Tuning a nanobody against a bacterial ACT domain-containing protein

The starting design is a nanobody that lies across the strands of its target, a bacterial ACT domain-containing protein, and reaches onto a neighboring helix. Every structure here, and every gain, loss or lack of change, is computed rather than measured.

The target sequence is: MATTIRKSAYFSMKTPNRAGQGARLLTGLAAHGVNLLAFTGFPNAGGAQVDFVPYDVTKFTRAARKLGLKISKKKSVFLAQGDDRPGAIAAIFGKLSRAGINVVAMDAVTAGRGRYGAMFWVKPRDVARASRVLRARS

The starting nanobody is: EVQLQESGGGLVQAGGSLRLSCAASGSTSSFYLAGWYRQAPGKQREVVAVINRRGIAVYVDSVKGRFTISRDNAKNTVYLQMNSLKPEDTAVYYCNVAPNLEDYEEEWGKGTLVTVSS

Backbone model:
């Protein structure tokens, strides 16, 4: 199995649902040297929610403070990547299911060249156990 | 609060088909993740298939190619089409939904029995 699983920090924020808001956020973070593992956004009642998964949590939180961003508390997300083979994600879910851990959200994307990336969340009380079951790296 | 009702279970011969439905009612209709789980007598509940709100589905190997999970957001309903059924598919099937990430609430249905005879 060529899948690598990491436990990473995840932050969310509400933002106006206007054209260019995502670009302003990303440009500001880049000006402070912040690189992200993942960035997503979607409409939410009266606005939009954006999600950040930073490479460097300390650099990200410092930049967010300087930019006046109202980010959430630090939360956990699991990132999986590996060969895009049938059953790779299902094997992860099977391990969690056998341990009594339910996945509450998931997104996956092919990265081309036979590779994939996936993000998935478990309840906060299950994070430590899920990390052990999956042998997740920090 | 979301309430879930499964339907569509029953007795079927090996090789047959069933379609399970999970209708959601209550205060939220949008799910981050929905899924079907099953529990055979004396065994742990196991995942069968999950589908996220973009329609990305993941199946365990034992059902891949035979089962199809889908969702109808207008009806707040999740389906499991089960084809080429085998006796080892016999179990109580449960629907599960997770409507958001902020409070991590999830809901389970009461279950619907599927029996596959040889």
């Amino acid at each position: 199995m060529a899948t690598t699983i990491r436990k990473s920090a995840y932050f969310s924020m509400k933002t106006p649902n206007r054209a260019g808001q995502g670009a302003r956020l990303l440009t500001g973070l880049a000006a402070h040297g912040v690189n992200l593992l993942a960035f997503t956004g979607f409409p939410n009642a009266g606005g939009a929610q954006v999600d950040f998964v930073p490479y460097d949590v300390t650099k990200f939180t410092r930049a967010a403070r300087k930019l006046g961003l109202k980010i959430s508390k630090k939360k956990s997300v699991f990132l999986a990547q590996g060969d895009d083979r049938p059953g790779a994600i299902a094997a992860i879910f099977g391990k969690l299911s056998r341990a009594g851990i339910n996945v509450v959200a998931m997104d996956a994307v092919t990265a081309g060249r036979g590779r994939y990336g996936a993000m998935f969340w478990v309840k906060p009380r299950d994070v430590a156990r899920a990390s052990r079951v999956l042998r997740a790296r920090s | 609060e979301v309430q879930l009702q499964e339907s569509g279970g029953g007795l079927v011969q090996a090789g047959g088909s069933l379609r399970l439905s999970c209708a959601a009612s209550g205060s939220t209709s949008s799910f981050y993740l929905a899924g079907w789980y099953r529990q055979a007598p004396g065994k742990q509940r196991e995942v069968v298939a999950v589908i996220n709100r973009r329609g990305i589905a993941v199946y365990v190997d034992s059902v891949k190619g035979r089962f199809t999970i889908s969702r109808d957001n207008a009806k707040n309903t999740v389906y499991l089409q089960m084809n080429s059924l085998k006796p080892e598919d016999t179990a109580v099937y449960y629907c599960n939904v997770a409507p958001n990430l902020e409070d991590y609430e999830e809901e389970w249905g009461k279950g619907t029995l599927v029996t596959v005879s040889s």

Numbering runs sequentially along each chain, without an antibody scheme. The binder's CDR1 rests on the target's V103 to M106 stretch. CDR2 meets target F42, D107 and the helix bearing F93, while CDR3 covers target V104, W121 and K123. Each variant is made from, and compared with, the best design so far, called the parent sequence.

What happens with Y to W at position 32 in CDR1 and A to T at position 98 in CDR3? The variant is predicted to bind better and becomes the parent sequence. The larger W32 keeps target A105 and reaches F42. T98 still rests against target V104 and adds a hydrogen bond to its backbone, which alanine's side chain cannot make. Either gain may outweigh the lost salt bridge between binder E102 and target K75.

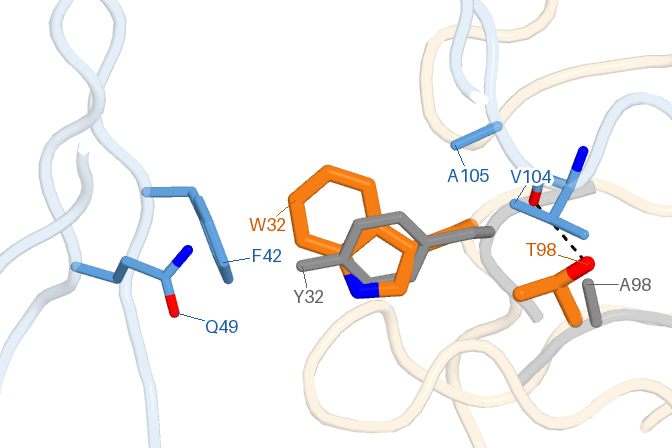
Y to W at position 32 and A to T at position 98, with old side chains gray, new ones orange, and target F42, Q49, V104 and A105 blue. Throughout, dashed lines are the polar contacts of just the one model drawn; some don't hold up in repeat predictions, and the text doesn't count them.

How does CDR3 take L to F at position 101 with E to P at position 106? Predicted affinity decreases. F101 adds target Y10 to its contacts with A105 and W121, but P106 gives up the hydrogen bond to target N102 and the salt bridge with K123. Those losses, or proline's constraint on the backbone, may be responsible.

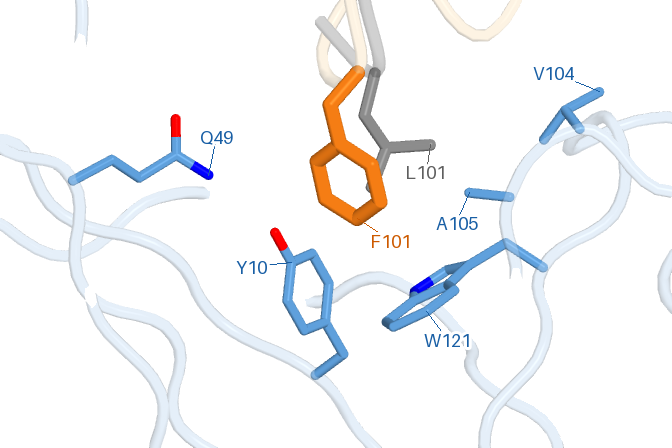
L to F at position 101, beside target Y10, A105 and W121.

What about R to G at position 54 and I to F at position 56, both in CDR2? Predicted affinity is about the same, so the parent sequence stays. Glycine forfeits the salt bridge with target D107, while F56 spreads from target A108 onto I89 and M106. The added nonpolar contact may offset the lost charge pair.

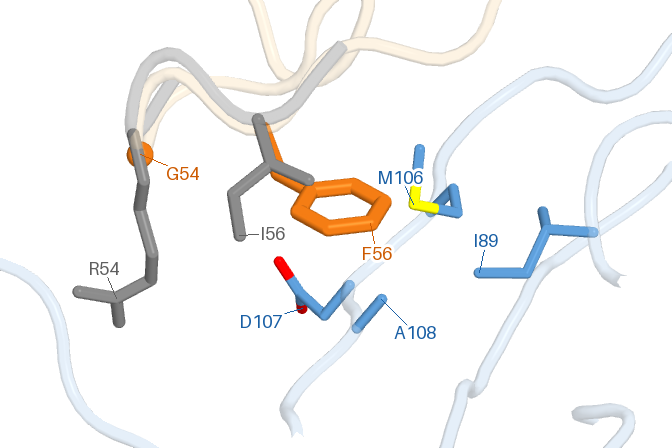
R to G at position 54 and I to F at position 56, with target I89, M106, D107 and A108.

What follows from N to D at position 96 and T to Y at position 98 in CDR3? The modelled interface deteriorates sharply. In the parent sequence, these positions hydrogen bond to target N102 and the backbone of target V104. The variant cannot be placed reliably on the target, so crowding by tyrosine or a poorly accommodated charge is only a guess.

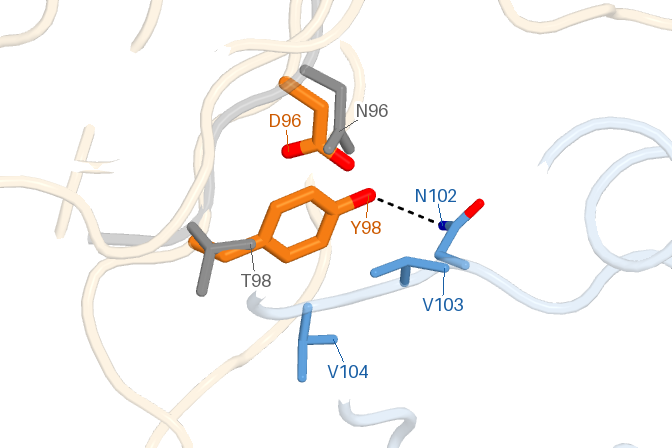
N to D at position 96 and T to Y at position 98, with target N102, V103 and V104.

How do S to I at position 30 in CDR1 and Y to M at position 104 in CDR3 fare? Predicted affinity is much higher, and both mutations are carried forward. I30 lays a hydrophobic side chain against target F42, where serine had no lasting contact. The flexible M104 keeps target K75, V104, W121 and P124 but leaves K123. Binder R53 also gains salt bridges with target D51 and D107, so part of the benefit may be indirect.

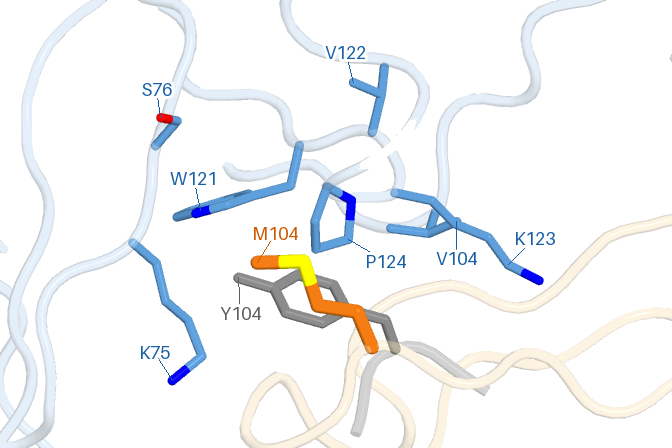
Y to M at position 104, among target K75, V104, W121, K123 and P124.

What comes of W to L at position 32 with N to S at position 52 in CDR2? This variant is predicted to bind far worse. L32 trades target A105 and W121 for F42, and the shorter S52 still touches target M106 but loses the hydrogen bond to its backbone. Binder I30 also leaves target F42. The smaller side chains may anchor the loops less well.

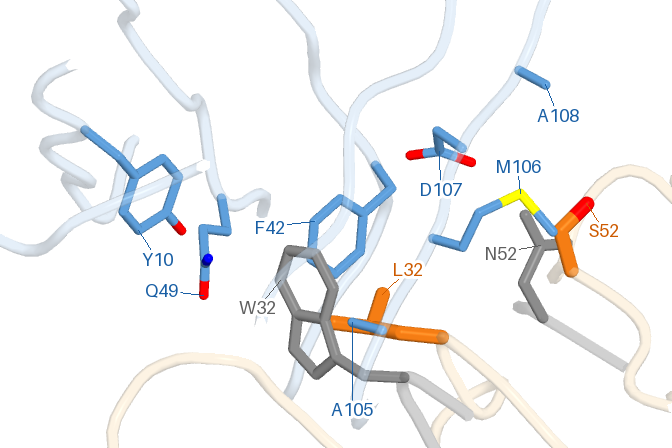
W to L at position 32 and N to S at position 52, near target F42, A105 and M106.

What if W to Y at position 32 accompanies L to R at position 101? Predicted affinity decreases steeply. R101 forms a salt bridge with target D51 but leaves Y10, and the tyrosine sits on target F42 instead of A105 and W121. Binder I30 loses target F42, and framework Y37 loses target N102. The new charge pair apparently cannot repay these losses.

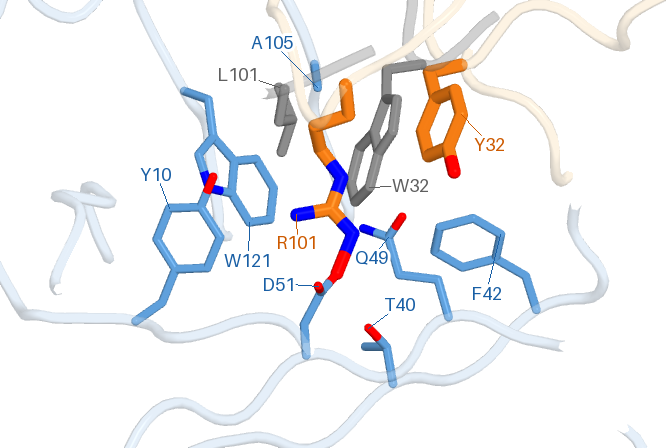
W to Y at position 32 and L to R at position 101, with target Y10, F42, D51 and W121.

And W to S at position 32 with L to Y at position 101? The pair is expected to hurt greatly. S32 hydrogen bonds to the backbone of target V104, and Y101 covers target Y10, F42, A105 and W121. However, tryptophan's broad ring is gone, and binder E102 now lies near target D51, where the negative charges may repel.

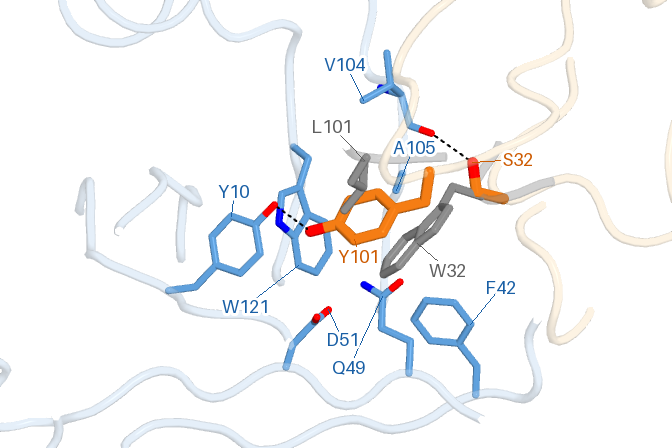
W to S at position 32 and L to Y at position 101, with target Y10, F42, V104, A105 and W121.

What is the effect of S to G at position 29 in CDR1, N to M at position 52 and T to S at position 98? Predicted affinity is much lower. G29 loses only a glancing contact with target N44, and S98 preserves threonine's interactions with target V104. M52 lies along target M106 to A108 without asparagine's hydrogen bond to the backbone, a plausible cause that this variant does not isolate.

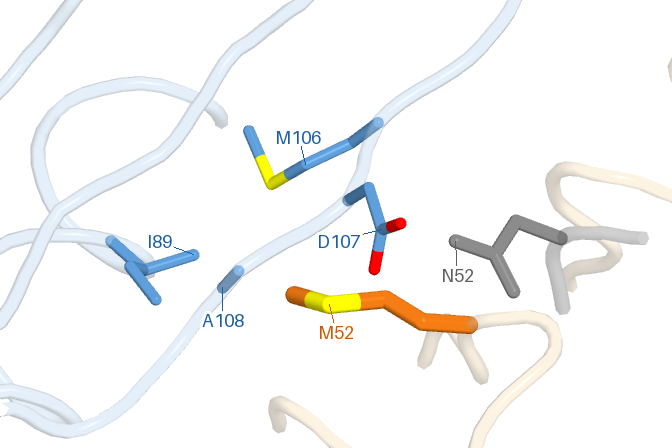
N to M at position 52, beside target I89, M106, D107 and A108.

How does the interface respond to L to F at position 33 in CDR1 and V to L at position 50 in CDR2? The modelled interface deteriorates badly. F33 adds target M106, L50 keeps target F93, and binder W32 loses target A105 while gaining Q49. Extra bulk may disturb a snug fit, though the contacts hardly explain so large a decline.

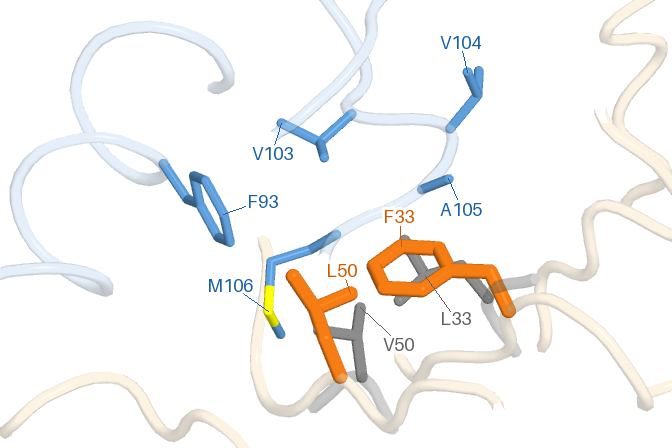
L to F at position 33 and V to L at position 50, with target F93 and V103 to M106.

Where do R to N at position 53 in CDR2 and L to F at position 101 lead? The variant is predicted to bind much worse. N53 loses arginine's packing against target F42 and its salt bridges with D51 and D107. F101 exchanges target Y10 for A105, while binder W32 comes off target A105 and W121. Lost charge pairing and rearranged packing could both contribute.

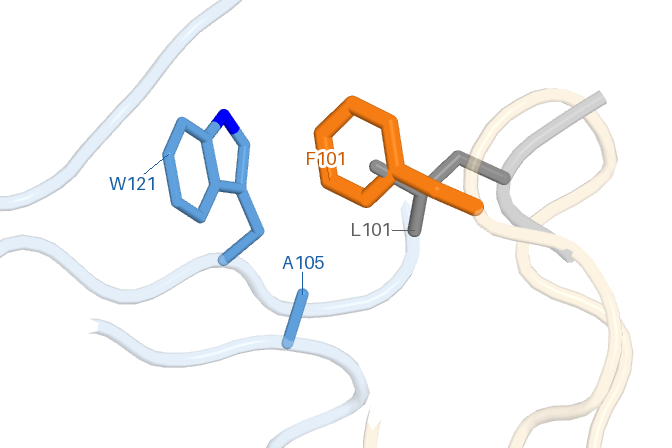
L to F at position 101 near target A105 and W121, with the old binder superimposed on the new pose.

What do N to I at position 52 and R to M at position 53 do together? They are expected to hurt substantially. I52 touches target M106 to A108 and M53 retains target F42, but the hydrogen bond to the target's M106 backbone and the salt bridges with its D51 and D107 disappear. Nonpolar contact seems a poor substitute on this polar patch.

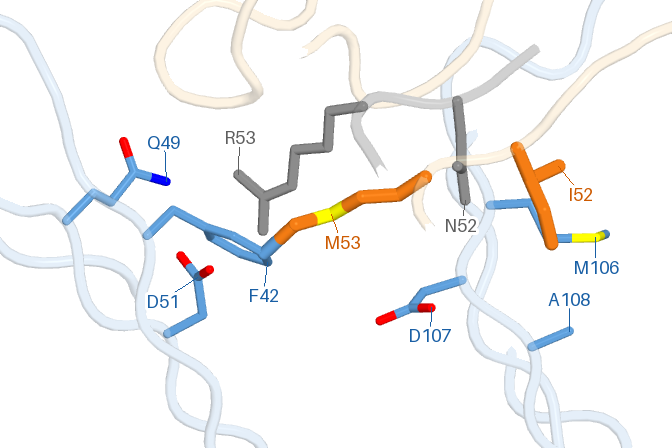
N to I at position 52 and R to M at position 53, with target F42, D51, M106 and D107.

How about N to Y at position 52 with Y to H at position 59, both in CDR2? Predicted affinity is far lower. In the parent sequence, N52 hydrogen bonds to the backbone of target M106, whereas Y59 only grazes target A90. No dependable pose emerges for the variant, so a clash from the bulky ring at position 52 remains conjecture.

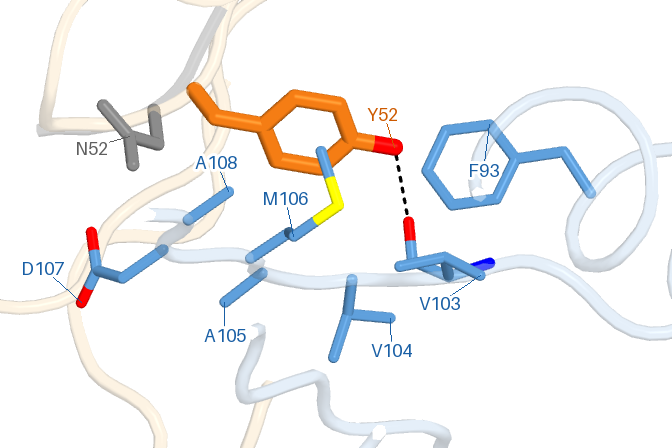
N to Y at position 52, with target F93 and V103 to A108.

What results from L to F at position 33, V to A at position 50 and R to P at position 53? The modelled interface deteriorates severely. F33 reaches target F93 and M106, but the small A50 nearly loses touch with target F93. P53 stays against target F42 yet has no charge to offer D51 and D107, which probably adds to the cost.

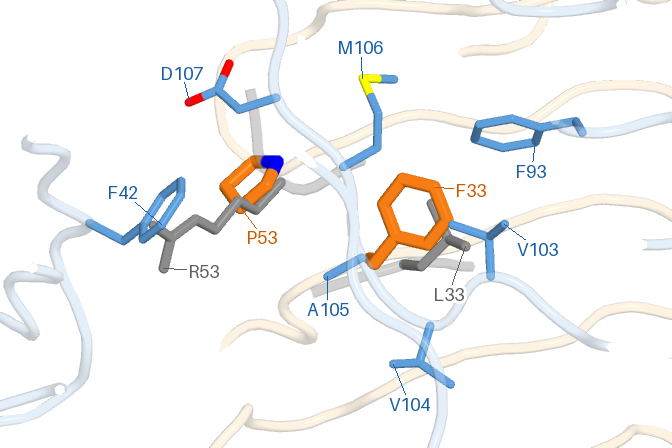
L to F at position 33 and R to P at position 53, with target F42, F93, M106 and D107.

What if V to M at position 58 in CDR2 joins L to Y at position 101? Predicted affinity decreases greatly. M58 keeps target I89 and M106 but loses A90. Y101 gains a hydrogen bond to target D51, while binder R53 loses its salt bridge to that residue and binder W32 leaves target W121. The tyrosine may be competing with its neighbors for partners.

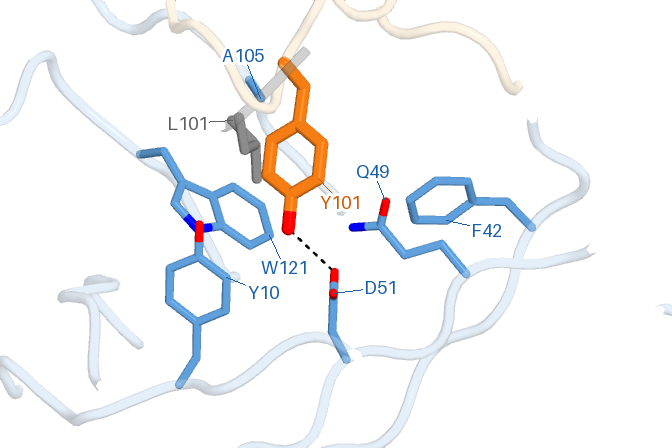
L to Y at position 101, near target Y10, F42, D51 and W121.

How does W to S at position 32 combine with R to I at position 54? The result is predicted to bind far worse. S32 only brushes target A105 and loses W121. I54 makes no lasting contact, whereas arginine hydrogen bonds to the target's G41 backbone, leans on its F42 and pairs with its D107. Contact lost from both loops likely explains the decline.

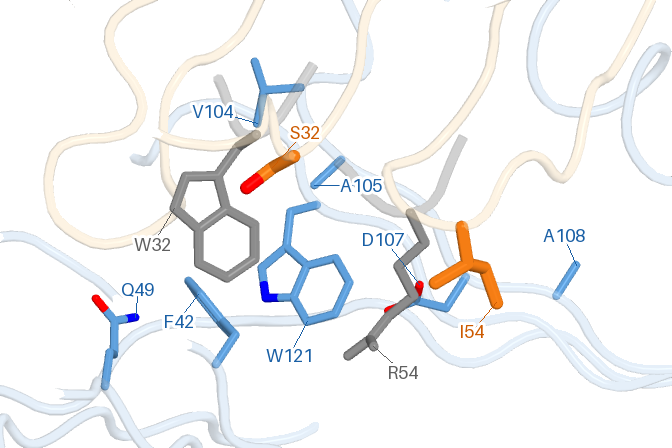
W to S at position 32 and R to I at position 54, with target F42, A105, D107 and W121.

What happens with A to P at position 57 in CDR2, plus E to D at position 102 and E to K at position 106 in CDR3? The modelled interface improves, and all three mutations are kept. P57 has no stable contact and D102 only skims target K75, like the residues they replace. K106 gives up the hydrogen bond to target N102 and the salt bridge with K123, but lies against target N102 and V104 and hydrogen bonds to the V103 backbone. Binder E105 takes over the pairing with target K123, which may make the charge reversal affordable.

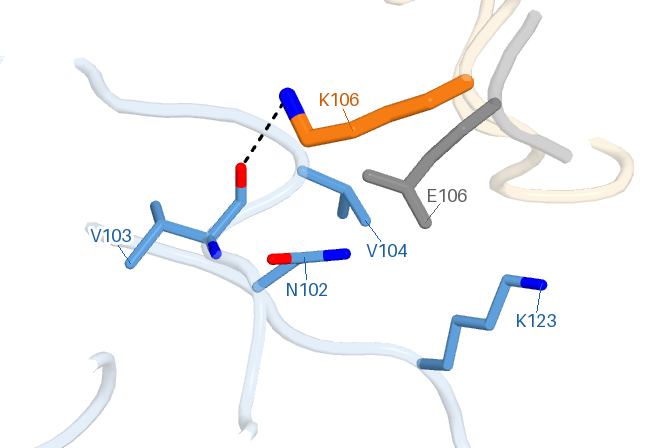
E to K at position 106, with target N102, V103, V104 and K123.

This last variant is the best overall. It has a confidently modelled interface and is predicted to bind far better than the start. Its new residues are I30, W32, P57, T98, D102, M104 and K106.

The final sequence is: EVQLQESGGGLVQAGGSLRLSCAASGSTSIFWLAGWYRQAPGKQREVVAVINRRGIPVYVDSVKGRFTISRDNAKNTVYLQMNSLKPEDTAVYYCNVTPNLDDMEKEWGKGTLVTVSS

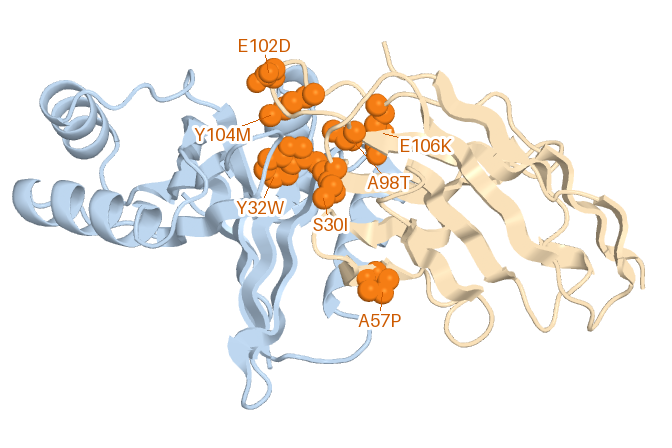
The whole final complex, with the target pale blue, the binder pale orange and the side chains that differ from the start as orange spheres.

What does this target want from a binder? Because the mutations come in groups, each position's preference is an inference. The predictions favor hydrophobic side chains over the target's nonpolar surface: binder I30 on target F42, binder W32 on target A105 and W121, binder L101 on target Y10 and W121, and binder M104 on target V104 and W121. Modest aliphatic residues appear to suit binder positions 33, 50 and 58, which cover the target's V103 to M106 stretch and the helix bearing F93.

The predictions also favor well-placed polar groups. Binder N52, T98 and K106 hydrogen bond to the target backbone at M106, V104 and V103, respectively, and framework Y37 holds target N102. Arginines at binder positions 53 and 54 complement the acidic patch of target D51 and D107, while a glutamate serves target K123.

The mutations to avoid are those that shrink binder W32, replace N52 or remove the charge of R53, since every variant doing so is predicted to bind far worse. Variants that enlarge binder L33 or L101 also have lower predicted affinity, even when the new side chain touches more of the target. An added contact has to be weighed against what its neighbors lose.